The target is a bacterial HTH hxlR-type domain-containing protein.

Target sequence: MTDKTPAEEVLCPVALTLSLIGGKWKALILWNLLEGTMRYSALRKAVPDATPKMLTQQLRELEADGLVSRTVWPVVPPRVDYALTPTGESIKPILTAMYRWGDAYLAKRNRKSCCSMKPPADE

Starting minibinder sequence: PGPEEMIARYFVKELEKKRKKAKTPALKKFYSENIKMFKDILKKGDYDPMYDLAALGDEMGYKDKDVKKEHKKLAKDVFDFLNAIN

A model of the two together, with the target as the first chain:
């Protein structure tokens, strides 16, 4: 990385994609949301290694970048739901490729997927 | 008792203390509703609403200035407690 200029006009599309989904938990969050709208507490359970602080921060960044939408039901008890926007849904081919590559990588080494991630629906 | 149960019991006690000192009917209503919420959480053993409250921040849409302030504090405190146990 030798770019000395502020990054106002230097955007490789791969670098842009990494900036949007390459956070610590972002791809996993997006992957789980492919199944549909999820309550915040359900996302907590789906990405249990993320603290509430990290999960909230990652979700807010995804919302700010236009990849997820956040719905708040301001009742008692409250509810917060997240869903993919159309832009967020358009990332599905990338997430699917990540899953399939990783699954093949494990299979070649006689290992099984043992995570909470679901196989792609159109496998 | 798990840590989420301990947190919920703490907030029942704290909100009951605040309700006794509440200056307005709006504050008393706010405290009563949230005390009921935490008691229901404890009765059901379902802590999902605590995590939703922590994620909400100050987006409840309360109109009363004192209630808005107290909600913001409650949500932040719940967030801090849940974050500390994870």
């Amino acid at each position: 990385m030798t770019d000395k200029t502020p990054a106002e006009e230097v955007l490789c599309p791969v670098a842009l994609t990494l900036s949007l989904i390459g956070g610590k938990w972002k791809a996993l969050i997006l992957w789980n949301l492919l199944e549909g709208t999820m309550r915040y507490s359900a996302l907590r359970k789906a990405v249990p290694d993320a603290t509430p602080k990290m999960l909230t921060q990652q979700l807010r960044e995804l919302e700010a970048d236009g990849l997820v939408s956040r719905t708040v039901w301001p009742v008692v008890p409250p509810r917060v739901d997240y869903a993919l926007t159309p832009t967020g849904e358009s990332i599905k081919p990338i997430l699917t490729a990540m899953y399939r590559w990783g699954d093949a990588y494990l299979a070649k080494r006689n290992r099984k997927s043992c995570c909470s991630m679901k196989p792609p629906a159109d496998e | 008792p798990g840590p989420e149960e301990m947190i919920a019991r703490y907030f029942v006690k704290e909100l009951e203390k605040k309700r006794k000192k509440a200056k307005t009917p709006a504050l008393k209503k706010f405290y009563s509703e949230n005390i009921k919420m935490f008691k229901d959480i404890l009765k059901k053993g379902d802590y999902d609403p605590m995590y939703d409250l922590a994620a909400l921040g100050d987006e409840m849409g309360y109109k009363d200035k004192d209630v808005k302030k107290e909600h913001k504090k409650l949500a932040k405190d719940v967030f801090d407690f849940l974050n500390a146990i994870n």

All structures and binding outcomes here are computational predictions, and none has been measured.

Is the binder replacement D48K predicted to strengthen or weaken binding to the target?

It is predicted to weaken it, so the starting design remains the baseline. The binder's D48, in helix 3, hydrogen-bonds to the target's S41 and forms a salt bridge with its K45. The variant has no reliable pose, but lysine would put like charges together, which probably explains the loss.

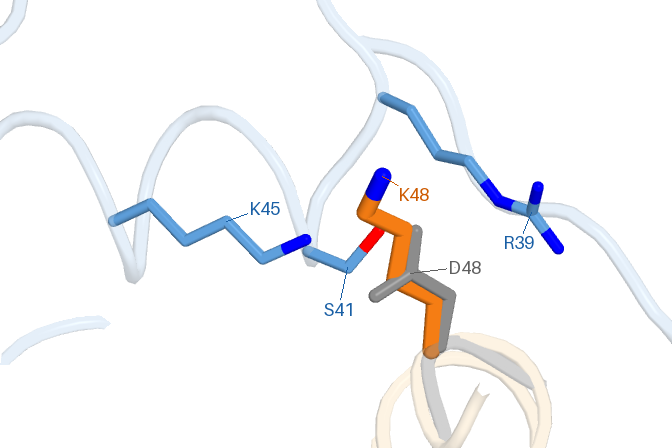
D48K is overlaid on the earlier pose, with the old side chain in gray, the new one in orange and target residues R39, S41 and K45 in blue. Throughout, dashed lines are the polar contacts of just the one model drawn; the description keeps to bonds found in a majority of the models.

Which label fits D52F/A55N: beneficial, detrimental or neutral?

Detrimental, by prediction. The binder's D52 pairs with the target's R39, while its A55 rests against target Y40 and makes a backbone hydrogen bond to target R70. The variant cannot be placed with confidence. Phenylalanine removes the charge and asparagine may crowd a snug site, so either could be responsible.

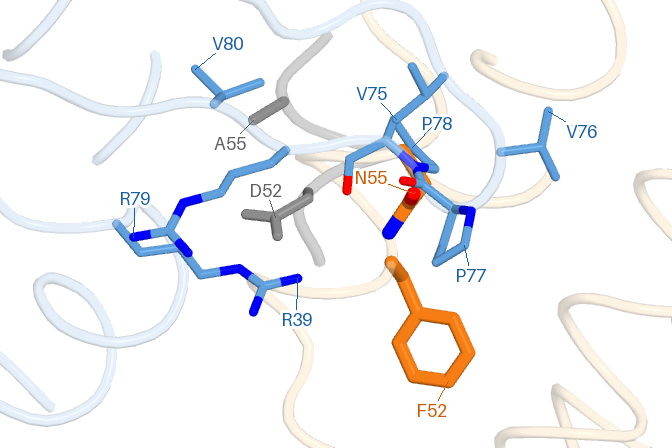
D52F/A55N is laid onto the earlier pose near target R39, P78, R79 and V80.

Is Y51V/N83T predicted to improve on the baseline?

No, it is a step backward. Binder Y51 lies against the target's Y40, R44 and P52, and binder N83, in helix 4, hydrogen-bonds to the backbone of target K53. The shorter, beta-branched replacements may reach less far or suit their helices poorly, though no dependable pose shows this.

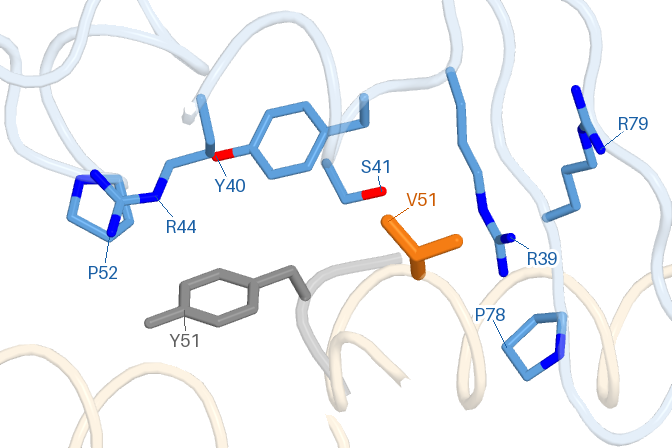
Y51V is superimposed on the earlier pose beside target Y40, R44 and P52.

Should Y51R/E59R be expected to strengthen or weaken binding?

It is expected to weaken it. The binder's loop residue E59 forms a salt bridge with target R70, and its Y51 touches target R44. Each replacement thus brings an arginine toward another arginine. Repulsion is a plausible cause, although the variant's position is uncertain.

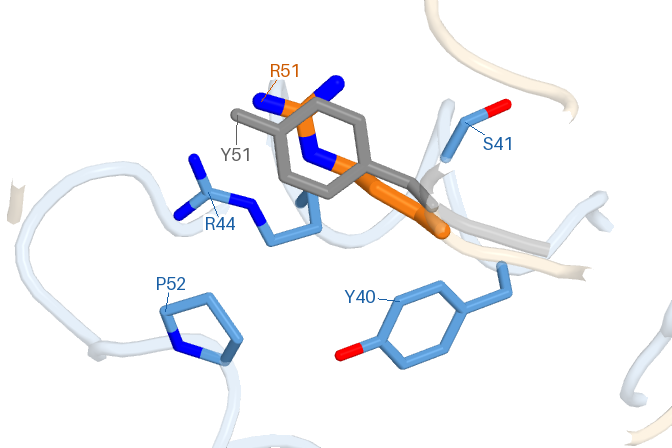
Y51R appears on the earlier pose with target Y40, S41, R44 and P52.

Is P49V/D52L/N83Y beneficial, detrimental or neutral?

The prediction is detrimental. In the baseline, binder P49 sits against target P77, binder D52 pairs with target R39, and binder N83 bonds to the backbone of target K53. Leucine cannot keep the salt bridge, but with three replacements and no trustworthy pose, the blame cannot be assigned.

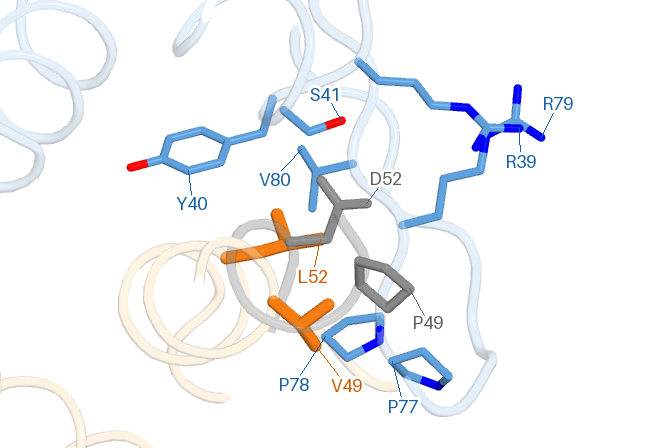
D52L and P49V are shown near target R39, P77, P78 and R79.

Would M37L/Y51R/F79H be a predicted improvement on the baseline?

No, it falls behind. The binder's M37, in helix 2, covers target V76 and P77, and its F79 leans on target K53. The new contacts are unresolved. Arginine at binder position 51 may again be unwelcome beside target R44, though reshaping either nonpolar contact could also matter.

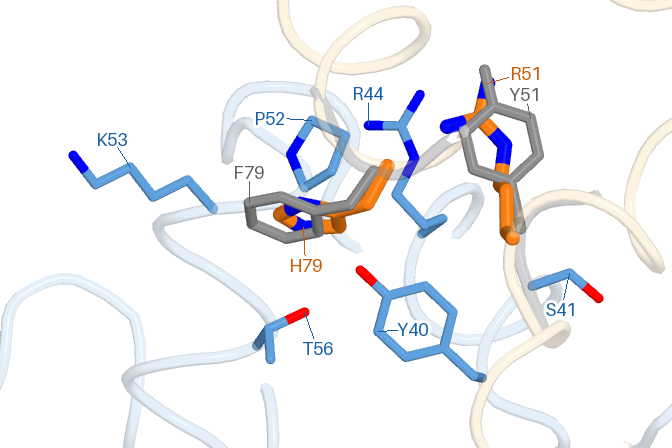
Y51R and F79H are overlaid on the earlier pose near target Y40, R44, P52 and K53.

Does P49Y/Y51I strengthen or weaken predicted binding?

It weakens it. Binder P49 offers a compact ring to target P77, while binder Y51 spreads across target Y40, R44 and P52. The variant adds bulk at the first site and beta branching at the second. Either might spoil the fit of helix 3, but no clear pose emerges.

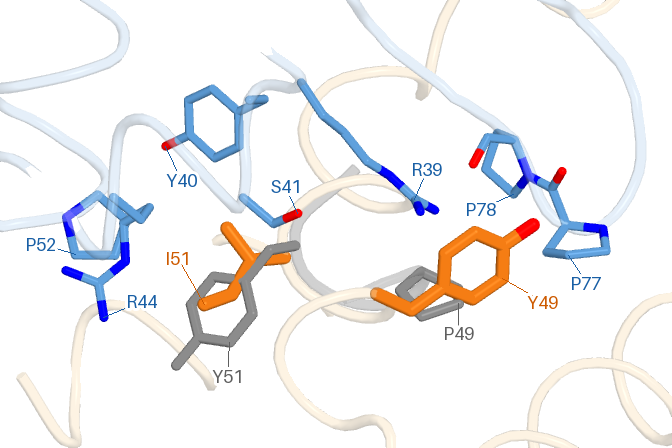
P49Y/Y51I is set on the earlier pose among target Y40, R44, P52 and P77.

How is D48A/A55R best described: beneficial, detrimental or neutral?

As detrimental to modelled binding. Alanine cannot make the polar contacts that binder D48 has with target S41 and K45. Arginine at binder position 55 also puts a long, positive side chain near target Y40 and R70. Both are plausible costs, though the variant's placement is doubtful.

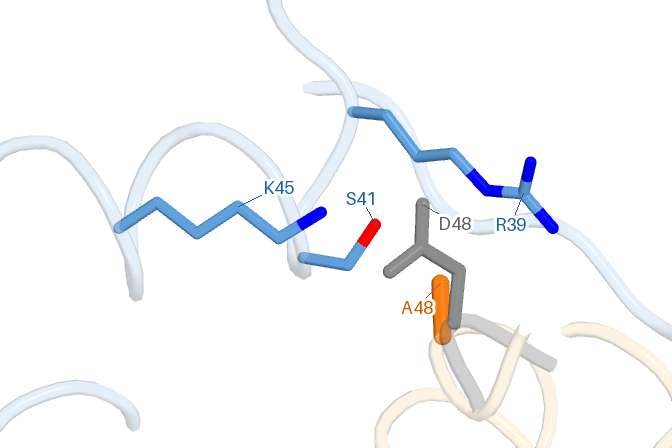
D48A is drawn on the earlier pose with target R39, S41 and K45.

Is Y51L predicted to do better than the baseline?

No, the two are roughly equal, and the starting design stays. Leucine gives up the tyrosine's contacts with target Y40, R44 and P52 and settles against target S41. The aromatic ring therefore seems dispensable, and its loss alone is unlikely to explain the earlier setbacks involving this position.

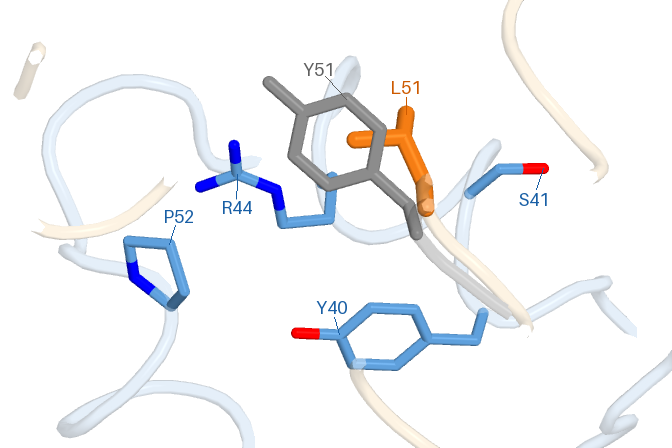
Y51L is shown with target Y40, S41, R44 and P52.

Is P49D predicted to strengthen or weaken binding?

It is predicted to strengthen it greatly, and the variant becomes the baseline. Aspartate keeps the contact with target P77 and adds a salt bridge to target R39. Elsewhere, binder D52 gains hydrogen bonds to the backbone of target S41 and V80, and binder E59 gains a salt bridge with target R60, while binder D48 loses its hydrogen bond to target S41.

The added negative charge probably suits this basic patch, and removing proline may also let helix 3 seat itself better.

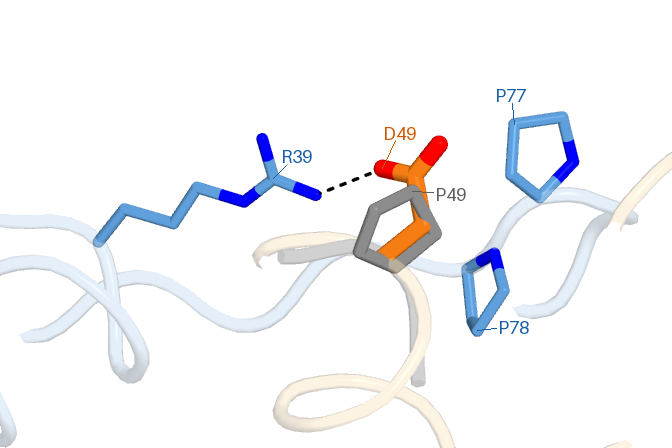
P49D is shown beside target R39, P77 and P78.

Does D46N/D49P count as beneficial, detrimental or neutral?

Strongly detrimental, according to the prediction. Restoring proline removes the salt bridge between binder D49 and target R39, and the variant has no convincing pose. Binder D46 makes no lasting target contact, so the reversal at position 49 is the likelier cause, in keeping with the previous round.

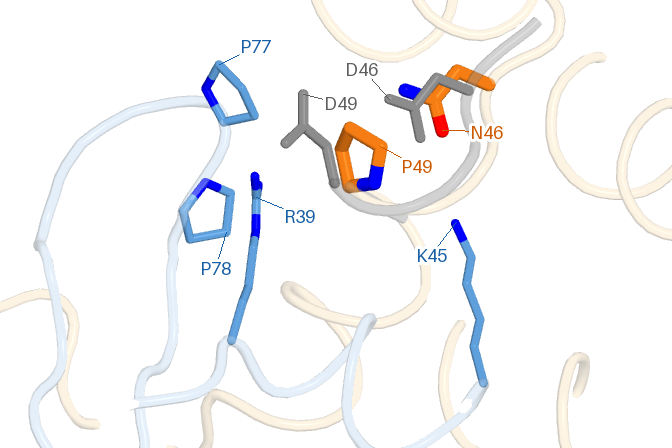
D46N/D49P appears with target R39, K45, P77 and P78.

Is Y51V/L53Y/L56E expected to improve on the baseline?

No, it is a large step backward. Binder L53 touches target P78, and binder L56 nestles among target V72, P78 and V80. Burying glutamate on that nonpolar surface is probably costly. The bound arrangement is uncertain, however, and the bulkier residue at 53 or the valine at 51 may contribute.

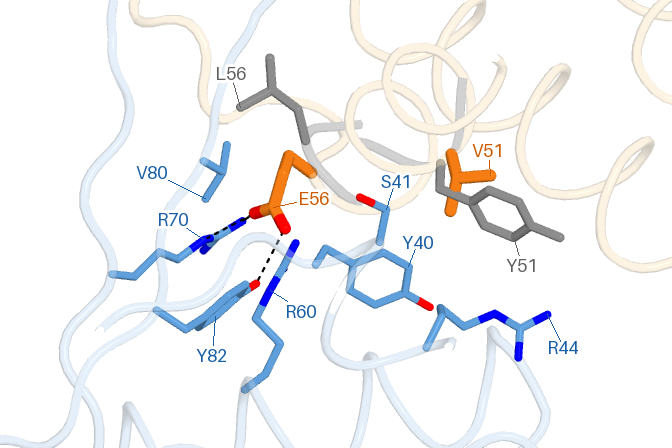
L56E and Y51V are shown near target Y40, R44, R70 and V80.

Would E33W/L53S/F79E strengthen or weaken computed binding?

It weakens it sharply. Binder E33 only grazes target V76, whereas binder L53 meets target P78 and binder F79 lies along target P52 and K53. Serine and glutamate would supply much less nonpolar surface there. That may explain the drop, but no firm pose is available, and tryptophan's effect is not isolated.

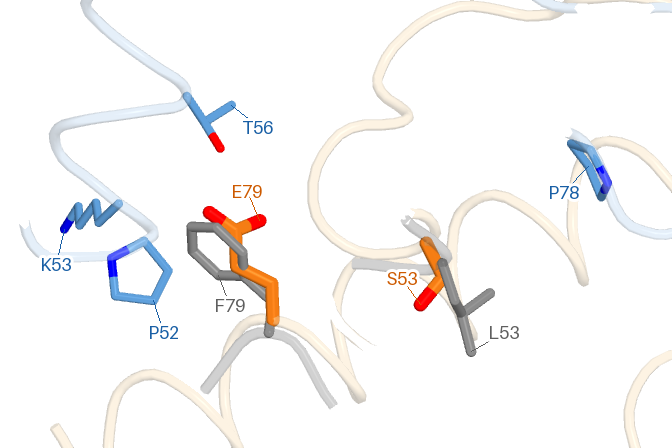
F79E and L53S appear with target P52, K53, T56 and P78.

Which describes D52Y/M60V: beneficial, detrimental or neutral?

Highly detrimental, as modelled. Binder D52 now links target R39 with the backbone of target S41 and V80, a network that tyrosine is unlikely to reproduce. Valine also shortens the binder side chain that reaches target P74 and V75. Either loss could be why the variant finds no settled position.

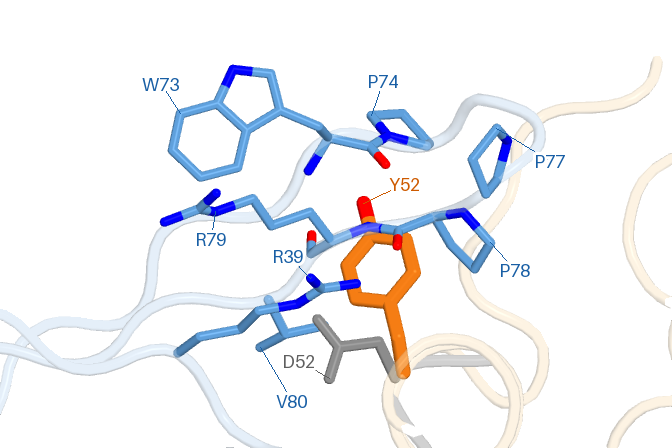
D52Y is overlaid on the earlier pose near target R39, P78, R79 and V80.

Is E33D/L56Y/Y62F a predicted advance on the baseline?

No, it is a step back. Binder Y56 touches target V72 and makes a backbone hydrogen bond to target R70, but lacks leucine's contacts with target P78 and V80. The binder's D33 and N34 meet target V76, and its F62 meets target P74, which binder M60 leaves.

Binder D52 gains a hydrogen bond to target S41 and binder A55 reaches target V80, but D52 parts from target R79 and binder E59 from target R60. The larger ring at 56 may shift the interface, although these mixed changes do not single out a cause.

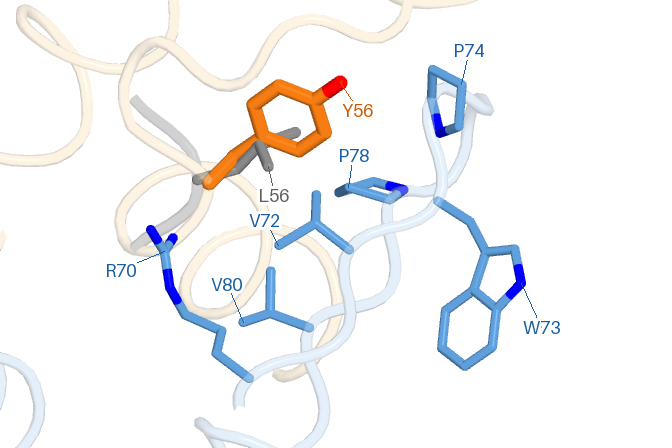
L56Y is shown among target R70, V72, P78 and V80.

Is D48W expected to strengthen or weaken binding?

It is expected to weaken it severely. Binder D48 sits against target S41 and pairs with target K45, whereas tryptophan is bulky and uncharged and yields no reliable pose. Since lysine also fares poorly here, the site appears to prefer a small acidic side chain.

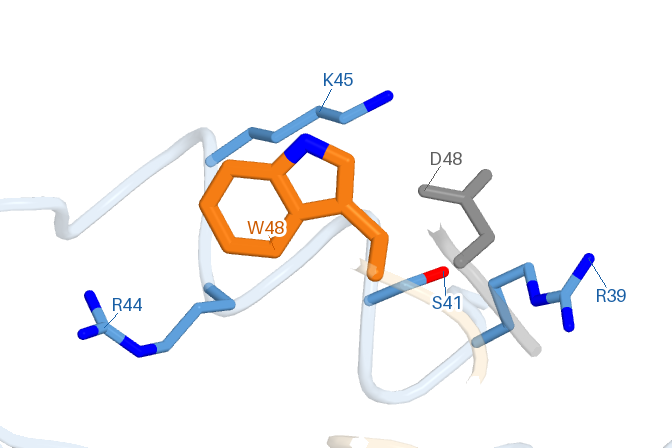
D48W appears beside target R39, S41, R44 and K45.

Should E59D/N86Q be called beneficial, detrimental or neutral?

Beneficial, by prediction, and both replacements enter the baseline. Binder D59 keeps the salt bridge to target R70, loses the one to target R60 and now touches target V72. At the binder's C terminus, Q86 retains target P52 and also reaches target T51.

Binder D52 adds a hydrogen bond to target S41, and binder L56 adds a backbone hydrogen bond to target R70. The shorter acid may draw its loop closer while the longer amide extends the interface, but their shares cannot be separated.

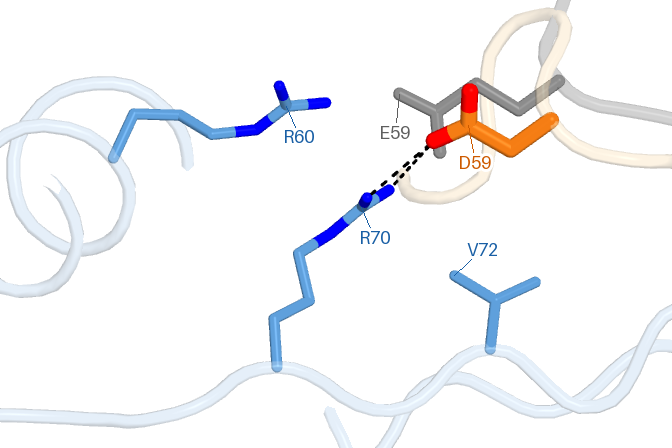
E59D is shown with target R60, R70 and V72.

Is I41M/L56T/K65P predicted to be an improvement on the baseline?

Yes, and all three replacements are carried forward. Binder T56 keeps the backbone hydrogen bond to target R70 and the contacts with target V72 and P78, while binder A55 takes over target V80. Binder M60 trades target V75 for P78. Target P52 gains binder F79 and loses binder Y51, and binder D52 lies less closely against target R39 while keeping their salt bridge.

The smaller threonine may let its neighbours settle differently. Neither binder position 41 nor 65 contacts the target consistently, before or after, but they could act through the fold, so the credit stays with the set.

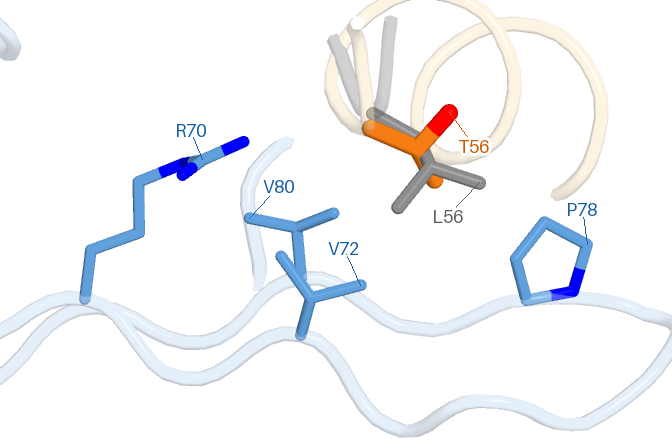
Binder L56T is shown among target R70, V72, P78 and V80.

Does D46N/Q86H strengthen or weaken predicted binding?

Neither; it stays about the same, and the baseline is kept. Histidine touches target T51 and P52 just as glutamine does, and binder position 46 still has no persistent partner on the target. Both sites seem tolerant of these replacements.

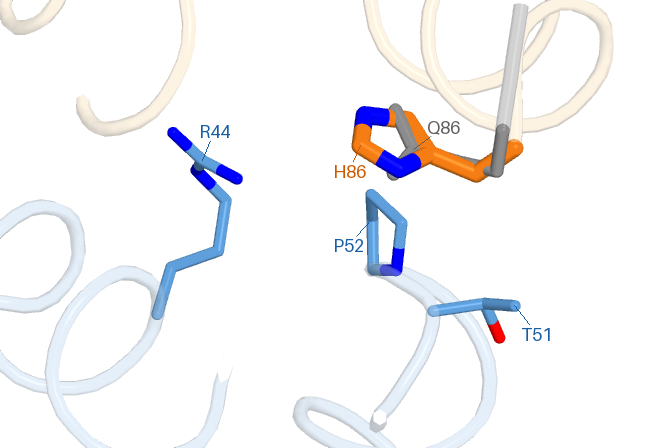
Q86H appears with target R44, T51 and P52.

Which design comes out best overall?

It is the one carrying I41M/P49D/L56T/E59D/K65P/N86Q, which is predicted to bind far better than the start and has a confidently modelled interface.

Final sequence: PGPEEMIARYFVKELEKKRKKAKTPALKKFYSENIKMFKDMLKKGDYDDMYDLAATGDDMGYKDPDVKKEHKKLAKDVFDFLNAIQ

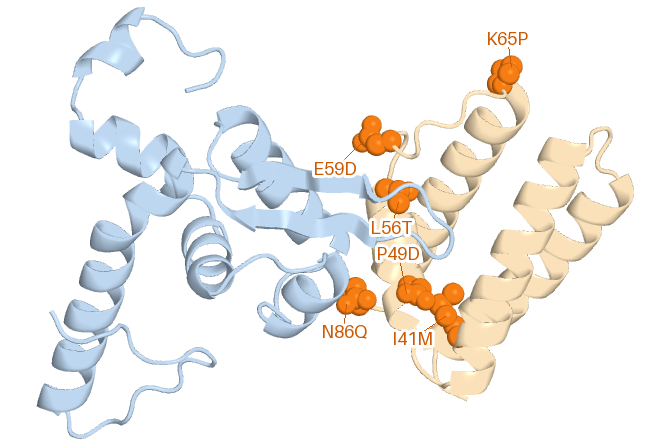
The whole final complex is shown with the target in pale blue, the binder in pale orange and the side chains that differ from the start as orange spheres.

What does this target want from a binder?

The predictions favor short acidic side chains along binder helix 3 and the following loop. The binder's D48 faces target K45, its D49 and D52 face target R39, and its D59 faces target R70, with D52 also bonding to target S41 and V80. Single replacements support D48 and D49 directly, whereas the case for D52 and D59 rests on contacts and combined changes.

Beside these charges, the predictions favor mostly nonpolar cover for the target's stretch from V72 to V80, supplied by binder M37, L53, A55 and M60, with a modestly sized threonine or leucine at 56. The binder's aromatic F79 and its amides N83 and Q86 cover the region around target P52. Leucine appears acceptable at binder position 51, as does histidine at 86.

The predictions argue against lysine or tryptophan at binder position 48 and a return to proline at 49. With less certainty, because the changes come in groups, they also disfavor losing the acid at 52, enlarging A55, placing glutamate or tyrosine at 56, making 53 or 79 polar, and aiming arginines at the target's already positive surface.